# Fitting a nanobody to ribosome-binding factor A

The surface this nanobody covers on ribosome-binding factor A from Pseudomonadota is made up of two helical stretches, a short piece of strand and the adjoining loops. It mixes exposed hydrophobic side chains with charged ones. All structures and binding effects here come from computation, not measurement.

Target sequence, which may be a single domain: MQEPFNKINLRSKRGFKIADHIRKTVSEIVRAKVRDPRVNTVTITDVEMTYDISIAKIFYSVYPWSENSLKEAHAGLHSSKKFIRMQLGKELTCYKIPQLTFKLDTSLDHGDRINELLNRISE

Starting nanobody: DVQLVESGGGLVNPGGSLRLSCAASGRAFSNYVMGWFRQAPGKEREFVVAIVFGIILDDAVSLEGRFTISRDNAKNTVYLQINSLRPEDTAVYYCASVPFLLARNYSEASSFDYWGQGTLVTVSS

Predicted structure:
């Protein structure tokens, strides 16, 4: 029986460090450097790297959770992707700069995790 | 309940194009994530592309820009335009849907509640 962990383990130390650095850096770039107001609803929530570290999958959420916020975030992030990658490249001068893909984070606050939602309301 | 019916599959030459359709019935599906998956013989279902609120979602590495999704809300229909077809695109193509508020990772088949019967696309070698 083959353990599936080798994929995660082999690249998770290096990939995790790069992914965590990218998450923090892209969060700051979106907050402070992207001038497109359509990203104002965006929160960067996680980054996952492909095994070869060639692609950074950047997860984001929107607030409020609505059609309008999602449309604005998607348009703003897509329009700003090259700029974000250029800014990221300034921070990753020792690394190959991954291609960026933005994916909506649907694991939170979308109604199928009612217990999680109740915990957040009580805060 | 949403019912999904795919159509438009068939035999096509390499380099050709096909337009697949997925007609939804039941209720207006503007608040649904609509997706296309494909399954080649002996393979797991593979995410192709999805759309929600007029936003085209994809997992760009495997698609190379050859697949385009569109949605016609008036007809309750989602389309998949497949261009520059290759023999490795031979598969059964499935339409899938899930309400936006219940969507999870839209690139995983387990995140979708409703599935069509599939339509076969065969690209001659």

Numbering runs sequentially along each chain, with no antibody scheme. At the outset, binder Phe53 and Ile55 in CDR2 rest on the target helix bearing Glu67, Leu70, Lys71 and His74, while binder Phe100 in CDR3 lies against target Trp65 and Leu70. Each step makes swaps in the template, meaning the best nanobody so far.

## CDR3 and the aromatic contacts

With p.Leu101Ile + p.Arg104His, the nanobody is predicted to bind more tightly. Binder Leu101 only grazes target Asp112, whereas Ile101 settles against target Leu118. Binder position 104 trades faint contacts with target His110, Asp112 and Arg113 for one with target Thr106, and the binder's Phe100 backbone gains a hydrogen bond to target Trp65. Either swap could be responsible, and both enter the template.

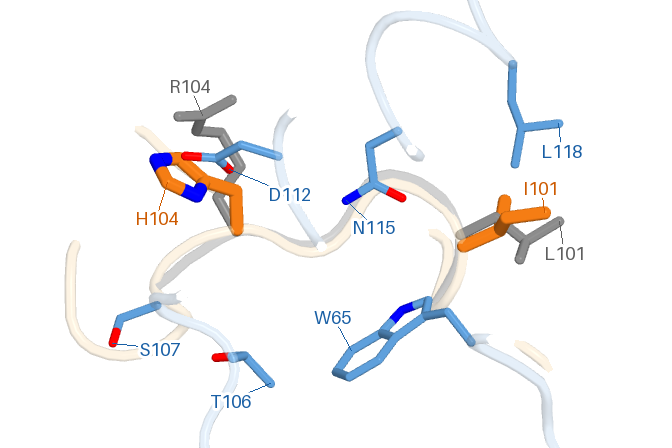
p.Leu101Ile + p.Arg104His near target Trp65, Thr106, Asp112 and Leu118, with the old binder laid onto the new pose (old side chains gray, new ones orange, target residues blue). Only one of the repeated predictions is pictured each time, with dashes for its possible hydrogen bonds; a bond that most other predictions lack is treated as absent in the text.

Next, p.Phe100Ser + p.Ile101Met is predicted to bind much more weakly. In the template, Phe100 covers target Trp65, Ser66 and Leu70, and Ile101 meets target Leu118. The variant cannot be placed reliably. Serine probably leaves that hydrophobic patch uncovered, though methionine may contribute.

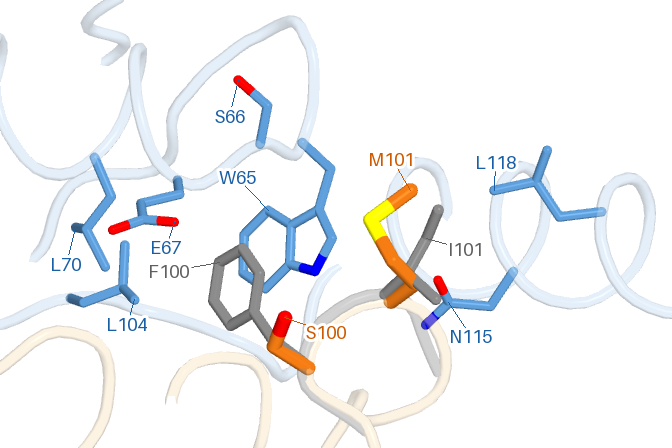
p.Phe100Ser + p.Ile101Met laid onto the earlier pose, beside target Trp65, Leu70 and Leu118.

The pair p.Phe53Leu + p.Ile101Tyr also gives far weaker predicted binding. It removes the ring lying along target Glu67 and Lys71 and puts a bulky one where isoleucine meets target Leu118. No dependable binding mode emerges to show which change matters more.

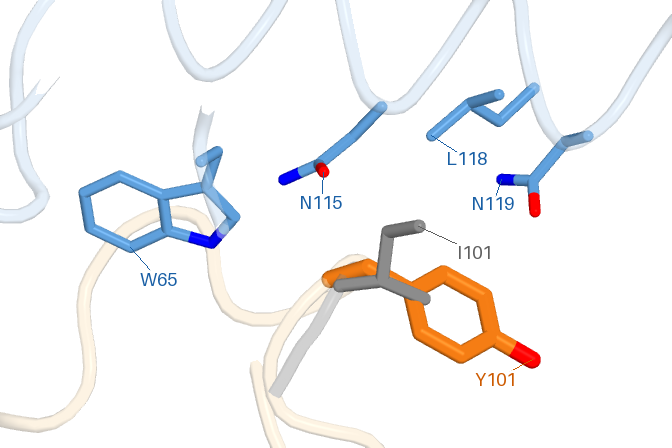
p.Ile101Tyr overlaid on the earlier pose, near target Trp65, Asn115 and Leu118.

After p.His104Tyr + p.Asn105Ser, the design is expected to bind much more weakly. Binder His104 only brushes target Thr106, and binder Asn105 forms a backbone-to-backbone hydrogen bond with it. Serine could in principle keep that bond, and the variant's position is uncertain, so the contacts do not explain the loss.

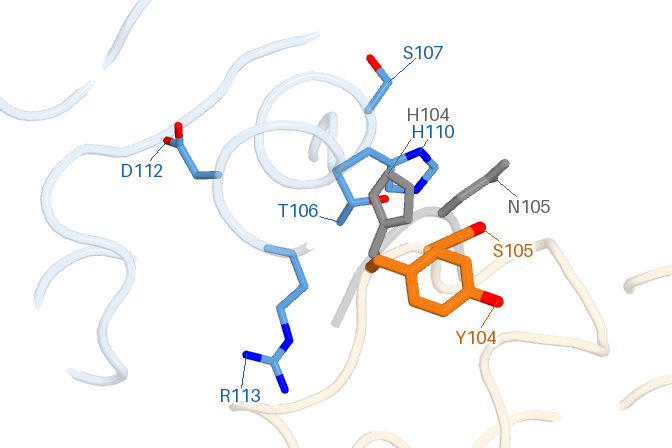
p.His104Tyr + p.Asn105Ser with target Thr106, Ser107 and Arg113.

A single swap, p.Ala103Ile, is predicted to make the nanobody bind much more tightly. Alanine has no lasting contact, while isoleucine reaches target Thr106. The binder also shifts, bringing its Phe100 onto target Leu104 and its Ile101 onto target Asp112 and Glu116. The larger, branched side chain plausibly fills a gap and reseats CDR3. Ile103 joins the template.

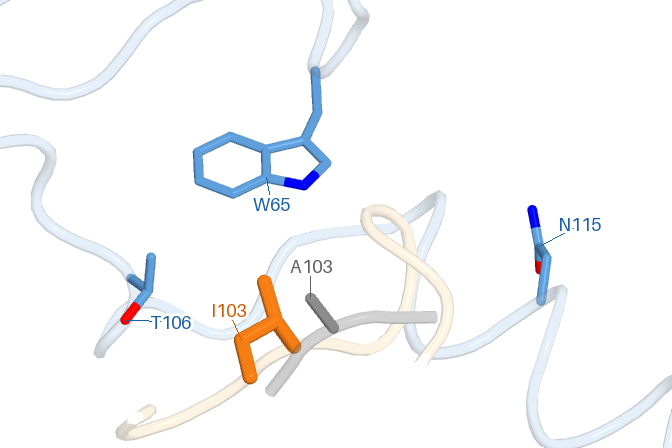
p.Ala103Ile beside target Trp65, Thr106 and Asn115.

## CDR2 and the target strand

The p.Asp58Ala variant is predicted to bind far more weakly. Binder Asp58 lies against target Lys103 and forms a salt bridge with it, and alanine does neither. Binder Phe100 also leaves target Leu104, and binder His104 loses its hold on target Ser107 and Arg113. A new hydrogen bond from binder Tyr106 to the target's Leu104 backbone apparently cannot compensate.

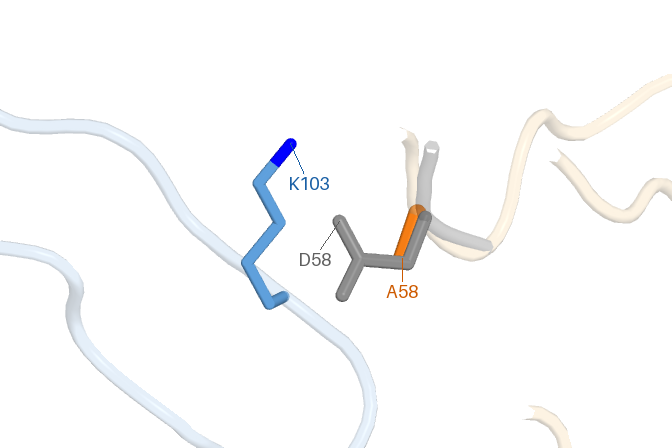
p.Asp58Ala opposite target Lys103.

At the same position, p.Asp58Met is predicted to bind more weakly than the template. Methionine only skims target Lys103, while binder Ile55 loses target Lys71 and binder Phe100 loses target Leu104. Both replacements remove the negative charge, which suggests that this lysine needs an acidic partner.

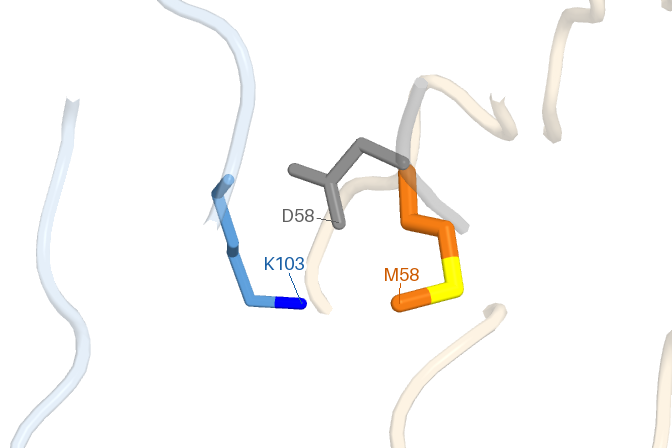
p.Asp58Met next to target Lys103.

Predicted binding falls sharply with p.Ile55Leu + p.Leu57Asp. The template's Ile55 nestles among target Leu70, Lys71 and His74, and its Leu57 rests on target Leu104. The variant finds no convincing placement. Putting a carboxylate against leucine is probably costly, although the altered branching at binder position 55 may matter too.

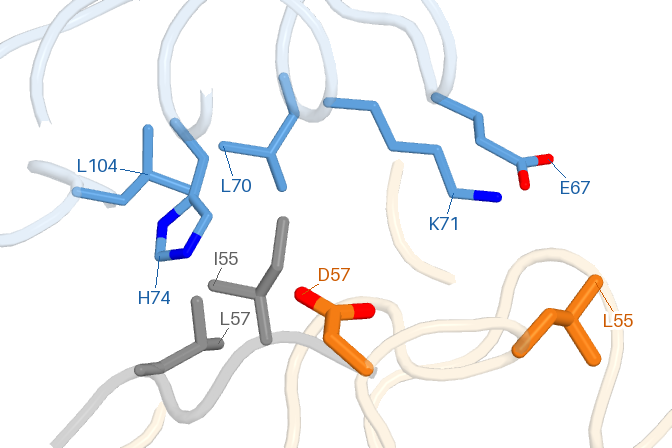
p.Ile55Leu + p.Leu57Asp on the earlier pose, with target Leu70, Lys71, His74 and Leu104.

## The two target helices

Carrying p.Ile101Lys + p.Leu102Glu, the nanobody is predicted to bind more weakly. Binder Ile101 lies against target Asp112 and Glu116, but lysine pairs with neither and merely grazes target Trp65. Binder Leu102 covers target Glu116, Leu117 and Arg120, with a hydrogen bond from its backbone to target Arg113, whereas glutamate holds no stable contact. Binder Phe53, Phe100 and His104 lose contacts too. Despite its charges, this helix seems to suit nonpolar partners here, perhaps because long charged side chains also offer hydrocarbon surface.

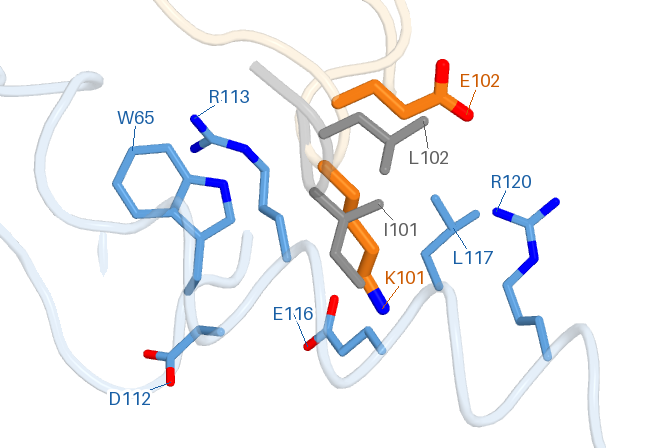
p.Ile101Lys + p.Leu102Glu among target Trp65, Asp112, Glu116, Leu117 and Arg120.

For p.Phe53Asn + p.Asp113Leu, the prediction is much weaker binding. Binder Phe53 sits on target Glu67 and Leu70 in the template, and binder Asp113 forms a salt bridge with target Arg120. The variant has neither the ring nor the charge, and without a trustworthy pose either loss could be the cause.

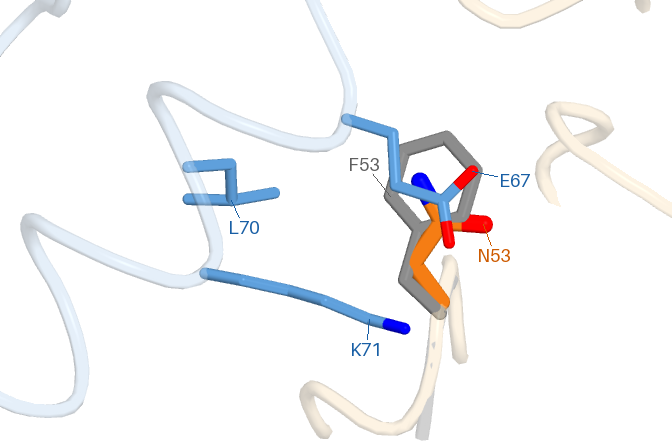
p.Phe53Asn superimposed on the earlier pose, near target Glu67, Leu70 and Lys71.

The combination p.Ile55Asp + p.Pro99Tyr is likewise predicted to bind far more weakly. Aspartate replaces the hydrophobic side chain on target Leu70, Lys71 and His74. Binder Pro99 hardly reaches target Arg120, but its rigidity may help shape CDR3. Both explanations are tentative, since the variant has no well-defined position.

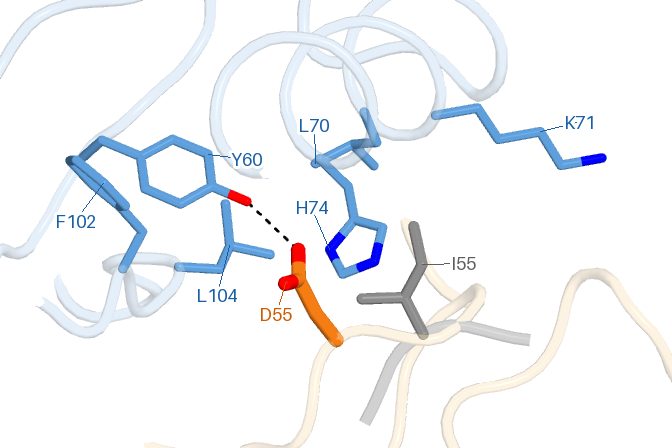
p.Ile55Asp with target Leu70, Lys71, His74 and Leu104.

Swapping in p.Phe53Met + p.Leu102Trp greatly weakens predicted binding. Both positions stay hydrophobic, yet no reliable complex results. Methionine may lack the flat face that phenylalanine offers target Glu67 and Leu70, or tryptophan may be too large for the space by target Glu116, Leu117 and Arg120.

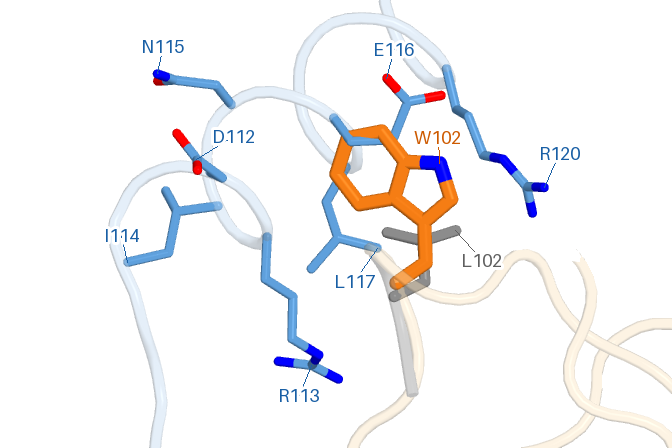
p.Leu102Trp set onto the earlier pose, beside target Arg113, Glu116, Leu117 and Arg120.

## The strand and the loop after it

With p.Asp59Phe + p.Tyr106Glu, the design is predicted to bind much more tightly. Binder Tyr106 simply rests on target Thr106. Glutamate keeps that contact, adds a hydrogen bond to the threonine and forms a salt bridge with target Lys103, while binder Asp58 gives up its own. Binder Asn105 also regains its backbone hydrogen bond with target Thr106.

Binder position 59 goes from brushing target Lys103 to having no persistent contact. The new contacts therefore point toward Glu106, but no variant separates the swaps. Both pass into the template.

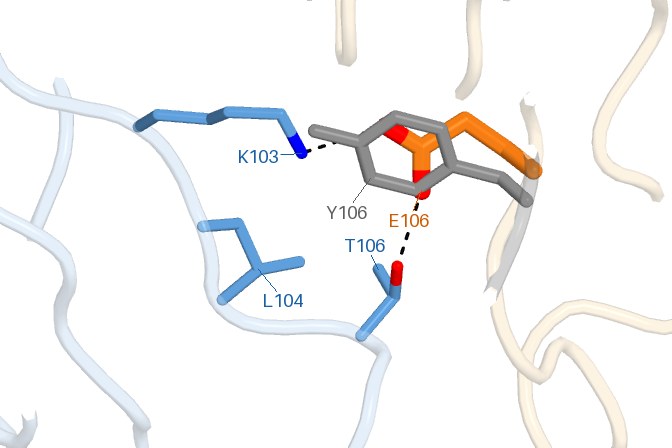
p.Tyr106Glu facing target Lys103, Leu104 and Thr106.

Much weaker binding is predicted for p.Ile103Phe + p.Asp113Arg. Phenylalanine still touches target Thr106, but binder Glu106 stops packing there and binder Asn105 stops packing against target Ser107. Meanwhile, the binder's new Arg113 puts a positive charge beside target Arg120 in place of a salt bridge. Repulsion is a likely cause, possibly along with crowding by the ring.

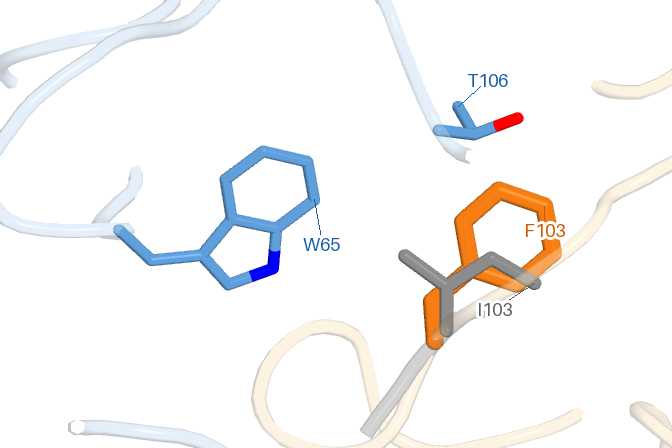
p.Ile103Phe near target Trp65 and Thr106.

## The patch around target Trp65

On its own, p.Phe100Ile is predicted to bind far more weakly. Binder Phe100 spans target Trp65, Ser66, Leu70 and Leu104, with its backbone hydrogen-bonded to the tryptophan. Isoleucine touches only target Glu67, and packing is also lost between binder Ile101 and target Asp112, and between binder Asn105 and target Ser107. Hydrophobicity alone appears insufficient.

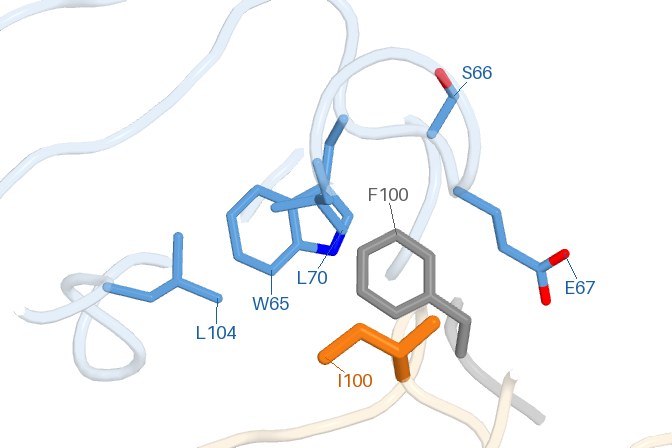
p.Phe100Ile among target Trp65, Glu67, Leu70 and Leu104.

The polar swap p.Phe100Asn is also expected to bind much more weakly. No credible pose replaces the ring's contacts. Together with the isoleucine result, this suggests that the patch needs a broad, flat, nonpolar side chain.

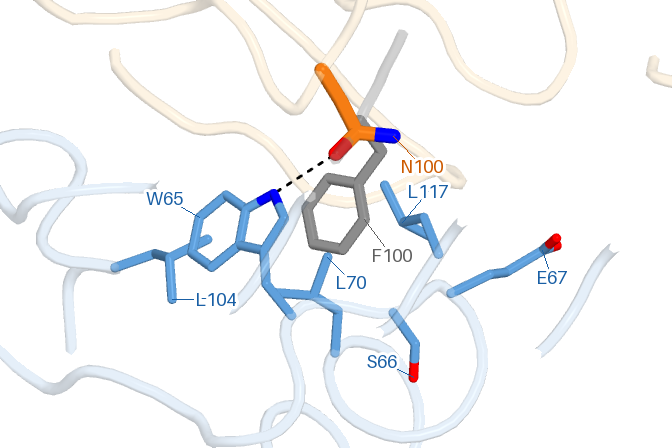
p.Phe100Asn laid onto the earlier pose, with target Trp65, Ser66, Leu70 and Leu104.

## The whole interface

The best design carries p.Asp59Phe + p.Leu101Ile + p.Ala103Ile + p.Arg104His + p.Tyr106Glu. It is predicted to bind much more tightly than the starting nanobody, and its interface is modelled with confidence.

Final nanobody: DVQLVESGGGLVNPGGSLRLSCAASGRAFSNYVMGWFRQAPGKEREFVVAIVFGIILDFAVSLEGRFTISRDNAKNTVYLQINSLRPEDTAVYYCASVPFILIHNESEASSFDYWGQGTLVTVSS

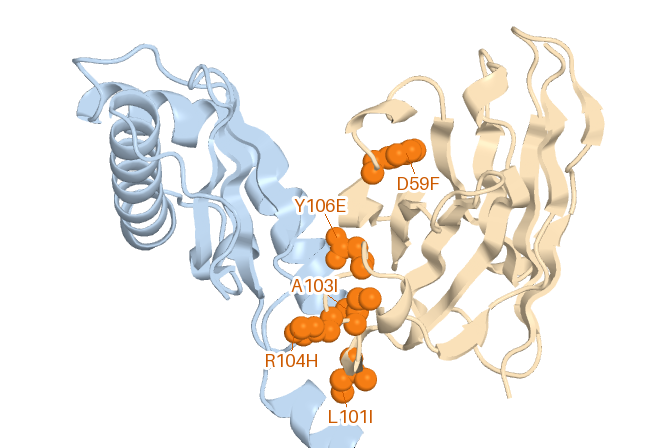
The final complex, with the target pale blue, the binder pale orange and side chains that differ from the start as orange spheres.

The predictions favor a hydrophobic core built around an aromatic binder Phe100, against target Trp65, Leu70 and Leu104, with binder Ile103 on target Thr106. Single swaps support both choices. They also favor keeping binder Phe53, Ile55, Leu57, Ile101 and Leu102 against the helices and strand, although that evidence comes from paired swaps.

Around the core, the preferred design offers an acid to target Lys103 (binder Glu106, a role held earlier by Asp58) and another to target Arg120 (binder Asp113). Binder His104 and Asn105 hydrogen-bond to the target backbone at Ser107 and Thr106. The changes to avoid, on these predictions, are losing the rings at binder positions 53 and 100, putting charges or bulky aromatics at the aliphatic contacts, and leaving target Lys103 or Arg120 without an acidic partner.